# Side-chain chemistry at the interface between a minibinder and an HPt domain

A surface that mixes aromatic side chains, charges and exposed backbone poses a chemical problem: a binder must cover the nonpolar groups without leaving buried polar groups unpaired. Here that surface belonged to an HPt domain-containing protein from Symbiobacterium, and its partner was a helical minibinder of 76 residues.

Target sequence: MRVVTSAPRQEMLWDERNLSRDQGKGAVLGYMFDSAEFAALREEYLQGARERAGRLREAVAALREGGPVDLRQLRQEVHKLRGSGGFYGFRALSAAAAAAEDALLMVLDGEQERDDHALADLVARVVAEIEAATL

Starting binder: SLLRRIAAAFDKGGGDEETVEDLKVAIDEFFAAPELAEYHKRRFAEIKRKHPVPVALEVIRLLEEDLARLEAEAAQ

Backbone model:
């Protein structure tokens, strides 16, 4: 009489059954993304976004009033919000940052004439989305 | 930590919505059951093939490094 055990096979079957079952329900991102560690990183992101909002508000005012604005630095600021926004689940913030960044790149690359009021409105939307996420 | 290094990869930007969502699924699956090495290797290869963009390649590289470390530890 022999005993046959297949621990790797059992682990594969468990994994395939359990992970596949959860994929169709829309709650797939629950283990790590509901963790305390992730929540702490998300809060660090929001704190950084609040600090950037101050600089972004200054840029908006300068664009509307004809003051000096470093468009390359402004693009870098919104780029950082764009990338991580999707990771942390701030889709509206990420989308607003993407629209602002794309417009800034078009101007910086010489593909579109600079329109400071249009740029200001796009960056102001980024600030509004930061404020909405931090409530 | 591994999660903080992954977060830094997203901070550099890139990846459309589909790429980000597929990466988040792979990250969550890895953290939930890191011992399932062959499953993750298949999923990592699928993601690199579907999303050959810097953020995906970097996130997957980080997961592959940690998986290799875990496999080496299990062999001791």
């Amino acid at each position: 009489m022999r005993v046959v055990t297949s621990a790797p096979r059992q682990e594969m079957l468990w994994d395939e059954r359990n992970l596949s079952r959860d994929q169709g329900k829309g709650a797939v991102l629950g283990y790590m993304f509901d963790s305390a560690e992730f929540a702490a990183l998300r809060e660090e992101y929001l704190q950084g976004a609040r600090e950037r909002a101050g600089r972004l508000r200054e840029a908006v005012a300068a664009l509307r009033e004809g003051g000096p604005v470093d468009l390359r630095q402004l693009r870098q600021e919104v780029h950082k919000l764009r990338g991580s926004g999707g990771f942390y689940g701030f889709r509206a913030l990420s989308a607003a940052a993407a629209a602002a960044e794309d417009a800034l790149l078009m101007v910086l690359d010489g593909e579109q004439e600079r329109d400071d009021h249009a740029l200001a409105d796009l960056v102001a939307r980024v600030v509004a989305e930061i404020e909405a996420a931090t409530l | 930590s591994l999660l903080r290094r992954i977060a830094a990869a997203f901070d550099k930007g890139g990846g459309d919505e589909e790429t980000v969502e597929d990466l988040k699924v792979a990250i969550d699956e890895f953290f939930a059951a890191p011992e399932l090495a062959e499953y993750h290797k298949r999923r990592f290869a699928e993601i690199k093939r579907k999303h050959p963009v810097p953020v995906a390649l970097e996130v997957i590289r980080l997961l592959e490094e940690d998986l290799a470390r875990l496999e080496a530890e299990a062999a001791q």

Every structure and every statement about binding came from prediction, not measurement. Each step was made on, and compared with, the best design so far, called the working design.

## Helix 3 and the hydrophobic patch

The first step substituted R to V at position 42 in binder helix 3, where the arginine had no consistent target contact. Relative to the working design, predicted binding deteriorated sharply. The variant could not be placed reliably on the target, a result the contacts did not explain.

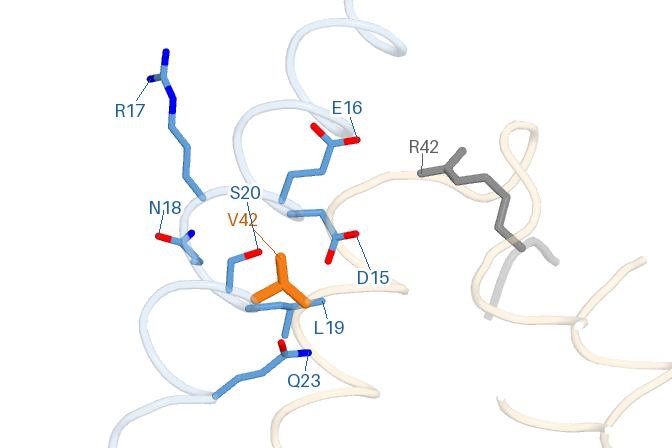
R to V at position 42, overlaid on the earlier pose, with the old side chain gray, the new one orange and target residues including D15 and L19 blue. Only one of the repeated predictions is pictured each time, with dashes for its possible hydrogen bonds; only those that persist from model to model count as bonds in the text.

The next step combined K to M at position 24 with Y to R at position 39. In helix 2, K24 had rested against target F33 and F87 and hydrogen-bonded to the backbone of G86 and F87; in helix 3, Y39 had contacted target D15 and L19. The variant was predicted to perform worse than the working design. Methionine packed against target M32, F33 and F87 without the hydrogen bonds, R39 found no lasting partner, and the binder shifted. Either substitution could have been responsible.

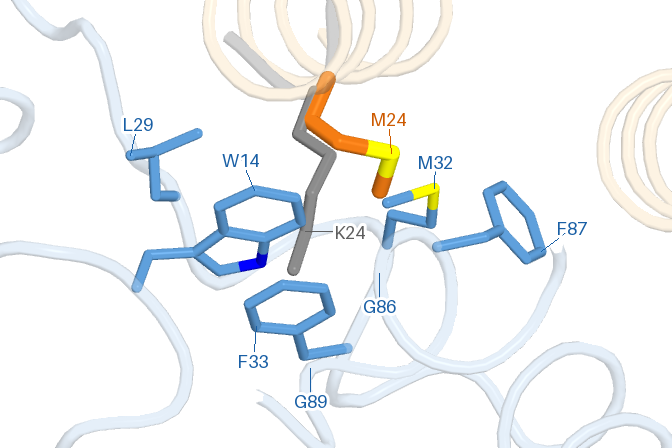
K to M at position 24, with target M32, F33, G86 and F87.

Substituting L to Y at position 3 altered a helix 1 residue nestled among target M32, E37, F38 and L41. The variant showed greatly reduced binding in the prediction. No dependable bound arrangement emerged, perhaps because a site that accommodated leucine had no room for a rigid phenol ring.

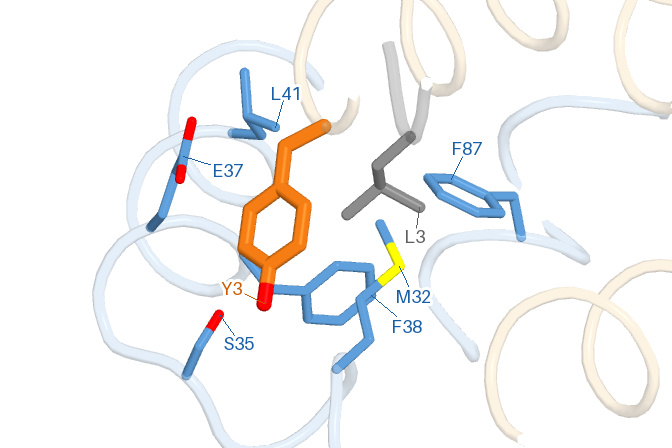
L to Y at position 3, with target M32, E37, F38 and L41.

## Helix 2 and the end of helix 1

The substitution A to V at position 26 enlarged a helix 2 residue with no regular target partner. Predicted binding improved, and this variant became the working design. Valine made no sustained contact either, while binder D11 lost its side-chain hydrogen bond to target S84. The benefit may have been indirect, through packing within the binder.

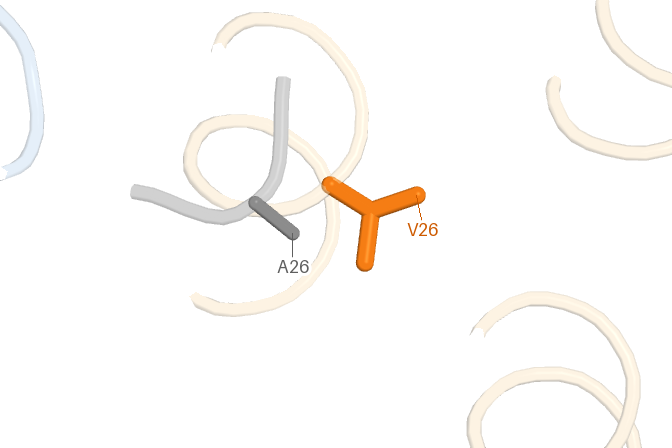
A to V at position 26, with no target residue near enough to show.

Next came D to Y at position 11, in helix 1, where aspartate retained a backbone hydrogen bond with target S84. Against the target, the modelled variant performed worse than the working design. Tyrosine only grazed target H79, K80 and S84, suggesting that the ring buried too little surface to repay the lost bond.

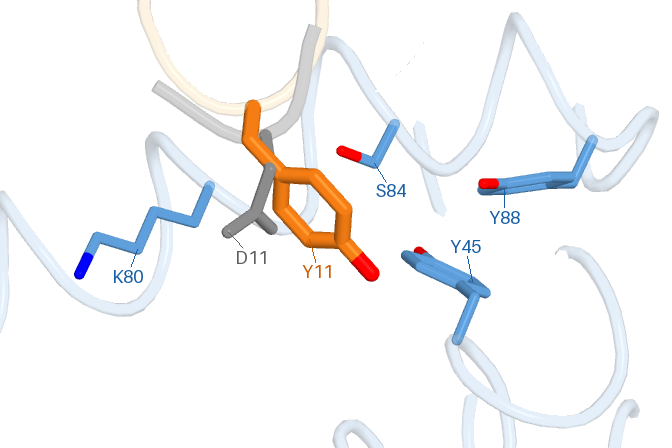
D to Y at position 11, with target Y45, K80, S84 and Y88.

The substitution K to L at position 24 removed the lysine that reached the backbone of target G86 and F87. The variant showed much weaker predicted binding. Leucine still lay against target F33 and F87, but its side chain could not donate hydrogen bonds. Hydrophobic contact alone was apparently insufficient here.

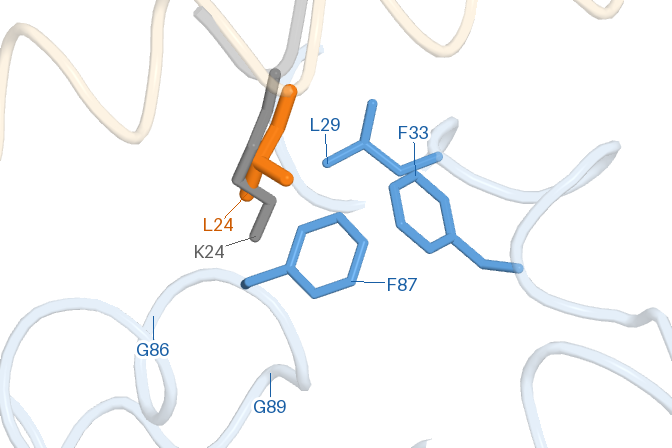
K to L at position 24, with target L29, F33, G86 and F87.

In helix 2, I to W at position 27 replaced a side chain in light contact with target M32, F33 and F87. Relative to the working design, computed binding deteriorated markedly. Tryptophan settled against target M32, but the binder moved, separating its L3 from target M32 and its K24 from target F87. The bulky indole probably forced this displacement.

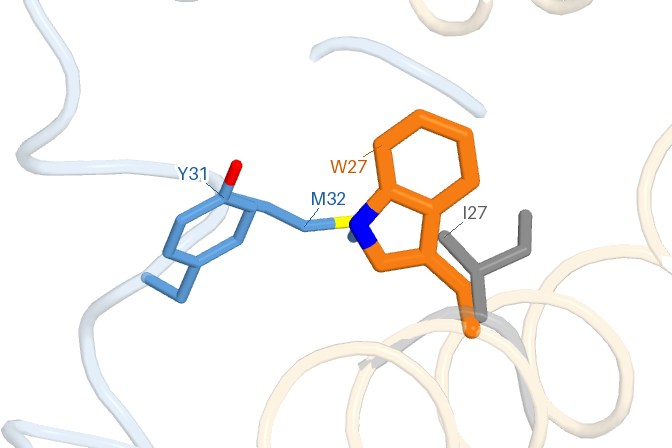
I to W at position 27, with target Y31 and M32 and the earlier binder overlaid on the new pose.

The substitution I to V at position 27 instead shortened that lightly engaged side chain by one carbon. This variant was predicted to perform far worse than the working design. Valine made no persistent contact, the binder shifted, and its K24 again lost the bond to the backbone of target F87. Isoleucine thus seemed to act as a spacer that helped seat helix 2.

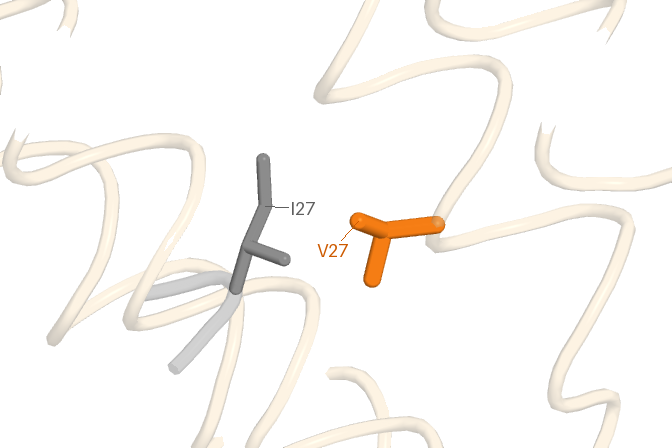
I to V at position 27, with the earlier binder overlaid on the new pose and no target residue within drawing range.

## Polar contacts along helices 1 and 2

One step paired D to N at position 11 with K to E at position 12, where the old residues had backbone hydrogen bonds with target S84 and H79, respectively. The variant showed improved predicted binding, and both substitutions were carried forward. N11 packed against and hydrogen-bonded to target Y88, while E12 merely brushed target H79 and K80. The amide's new partner or a more suitable charge near K80 could have helped; their effects were not separated.

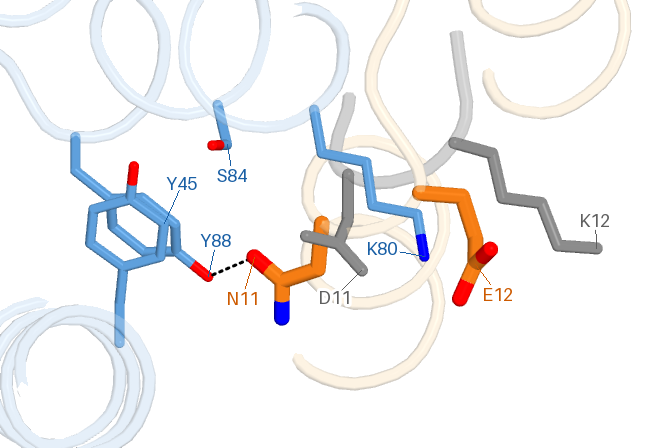
D to N at position 11 and K to E at position 12, with target Y45, K80, S84 and Y88.

The following step joined N to D at position 11 with D to E at position 28. N11 had engaged target Y88, while D28 in helix 2 had contacted target L29, Y31 and F33 and hydrogen-bonded to the backbone of G30, Y31 and M32. Relative to the working design, predicted binding deteriorated. D11 returned to target S84, and E28 lost target G30 and F33. Leaving Y88, lengthening the acidic side chain, or both may have been costly.

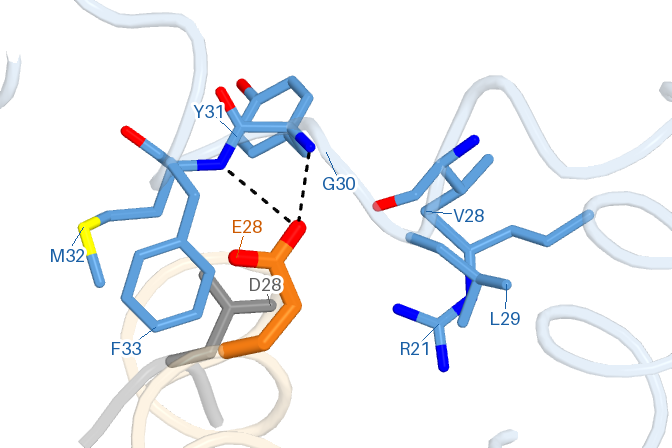
D to E at position 28, with target R21 and the segment from V28 to F33.

## The turn between helices 1 and 2

At the end of helix 1, G to Y at position 13 replaced a glycine that skimmed target H79 and K80. The variant was predicted to perform better than the working design and succeeded it. Tyrosine itself scarcely reached target H79, but binder G15 gained backbone hydrogen bonds with target H79 and G83, and binder E17 came to rest against target R82. Replacing a flexible glycine plausibly favored a turn shape that presented these neighbors to the target.

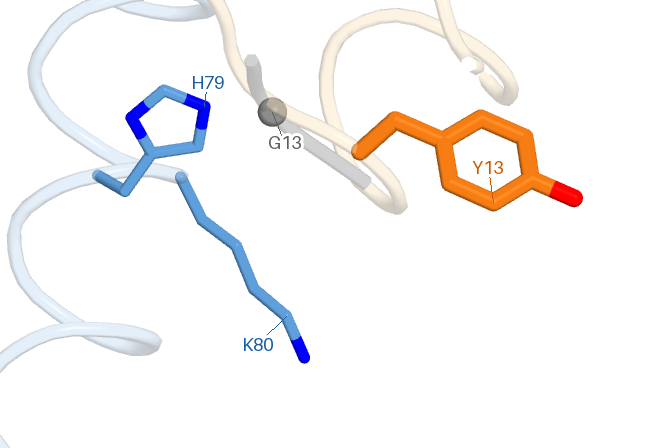
G to Y at position 13, with target H79 and K80.

In the adjoining loop, D to T at position 16 removed a carboxylate in marginal contact with target H79 and R82. The variant showed essentially unchanged predicted binding and was not retained. Threonine packed against target R82, while binder I27 lost contact with target F33. The negative charge appeared dispensable.

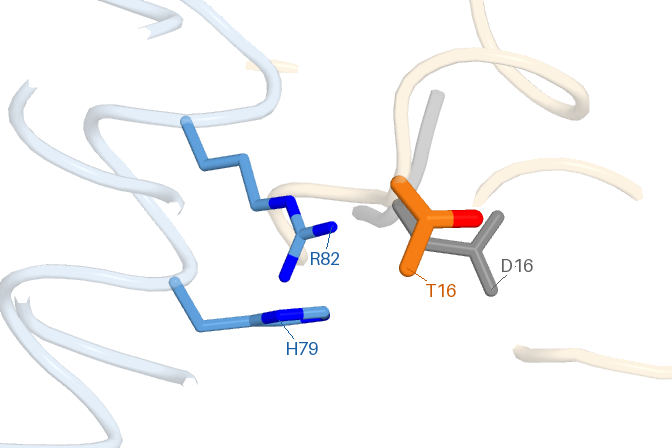
D to T at position 16, with target H79 and R82.

## Helix 2 and its flanking loops

The substitution D to P at position 28 replaced an aspartate that bonded to the target backbone from G30 to M32 and by now formed a salt bridge with target R21. Predicted binding remained about the same, and the working design kept aspartate. Proline lost those polar contacts but packed against target M32 and F33, and binder I27 traded target F33 for M32. Nonpolar contact may have offset the loss.

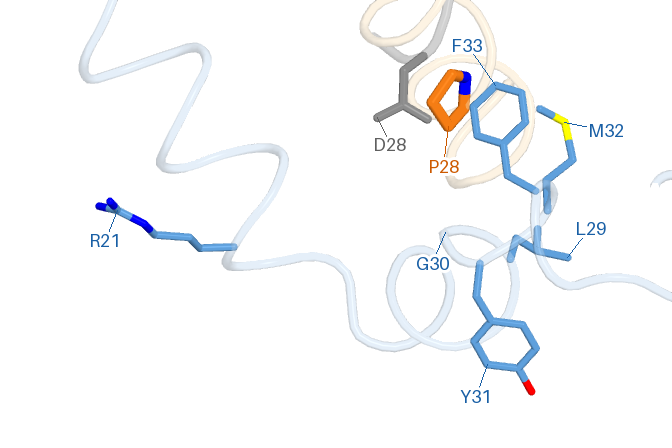
D to P at position 28, with target R21 and the segment from L29 to F33.

The substitution G to Q at position 15 added a side chain where the binder loop hydrogen-bonded to the backbone of target H79 and G83. Against the target, the modelled variant performed far worse than the working design. Glutamine made only glancing contact with target R82 and G83, and binder E17 lost its packing against R82, although binder G14 gained a bond to target H79. Such a close approach of backbones probably depended on glycine's small size or conformational freedom.

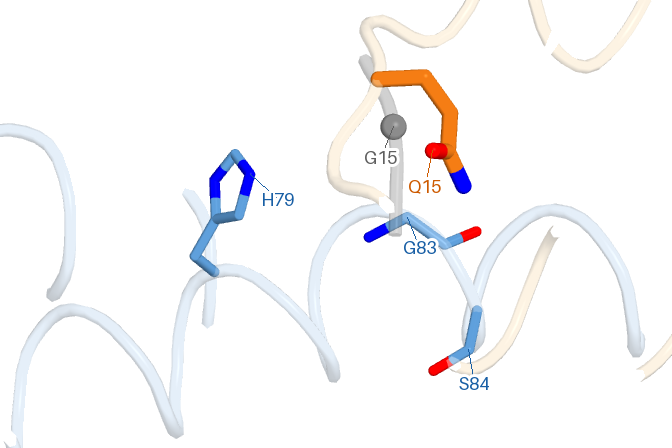
G to Q at position 15, with target H79, G83 and S84.

With K to H at position 24, a ring replaced the lysine that lay along target L29, F33 and F87 and bonded to the backbone of G86 and F87. The variant showed severely reduced predicted binding. Histidine held no stable contact, the binder shifted, and its D28 lost bonds to target R21 and G30. Like methionine and leucine, histidine presumably could not reproduce a long nonpolar stem ending in a charged hydrogen-bond donor.

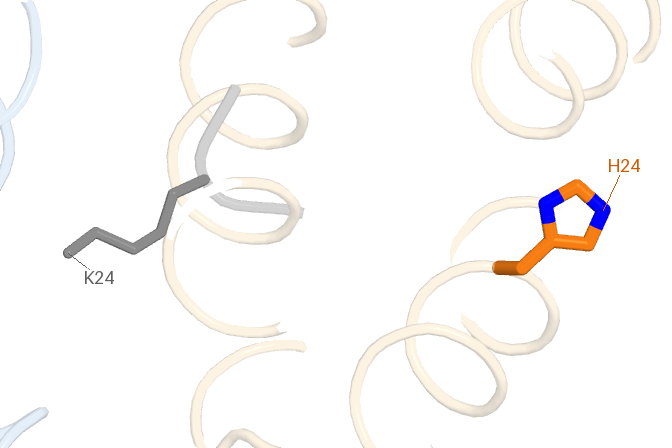
K to H at position 24, with the earlier binder overlaid on the new pose and no target residue close enough to show.

In the loop after helix 2, A to R at position 33 replaced an alanine that just reached target R17. Relative to the working design, computed binding was little changed, and alanine stayed. Arginine only brushed target L13 and R17, suggesting a tolerant peripheral site. The salt bridge from binder D28 to target R21 and the packing of binder L36 against target W14 disappeared without evident cost.

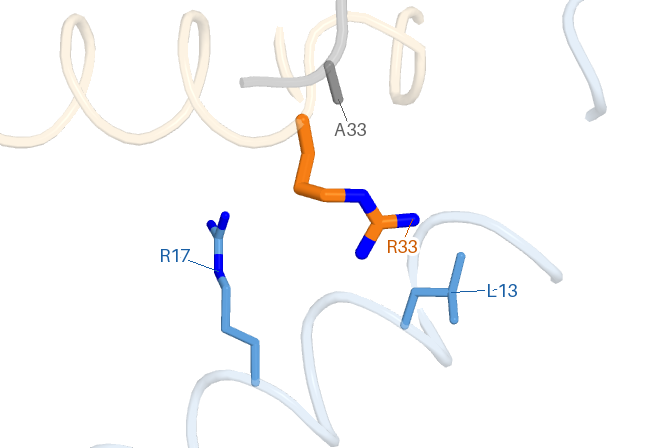
A to R at position 33, with target L13 and R17.

## The assembled interface

The best design carried A to V at position 26, D to N at position 11, K to E at position 12 and G to Y at position 13. Its predicted binding was far better than that of the starting binder, and its interface was modelled with confidence.

Final binder: SLLRRIAAAFNEYGGDEETVEDLKVVIDEFFAAPELAEYHKRRFAEIKRKHPVPVALEVIRLLEEDLARLEAEAAQ

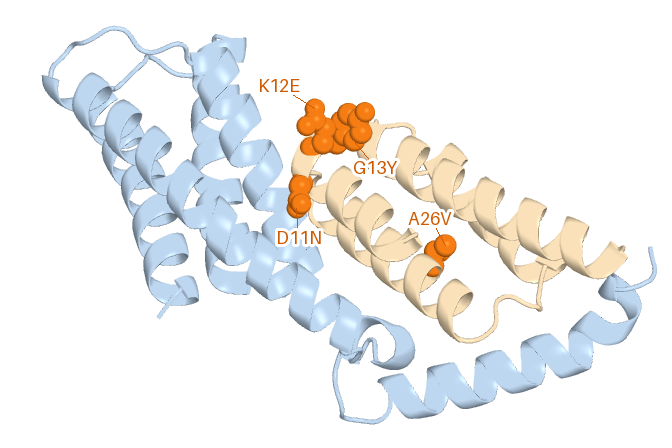
The final complex, with the target pale blue, the binder pale orange and side chains that differ from the start shown as orange spheres.

The predictions favored a closely fitted cover for the target's hydrophobic patch around M32, F33 and F87. On the binder, this meant leucine at position 3, isoleucine at 27 and lysine at 24, whose amine reached the target backbone. Near target H79 and G83 they favored glycine at binder position 15 with tyrosine at 13. They also preferred asparagine at 11, facing target Y88, together with glutamate at 12.

Direct contacts were an incomplete guide. Valine was favored at binder position 26 without a target partner, and arginine was favored over valine at 42 well before the final model showed its salt bridge with target E11. Conversely, the well-connected position 28 tolerated proline, much as 16 tolerated threonine and 33 arginine. The predictions argued against tyrosine at binder positions 3 and 11, a bulkier or shorter side chain at 27, an added side chain at 15, and replacements at 24 that gave up lysine's hydrogen bonds.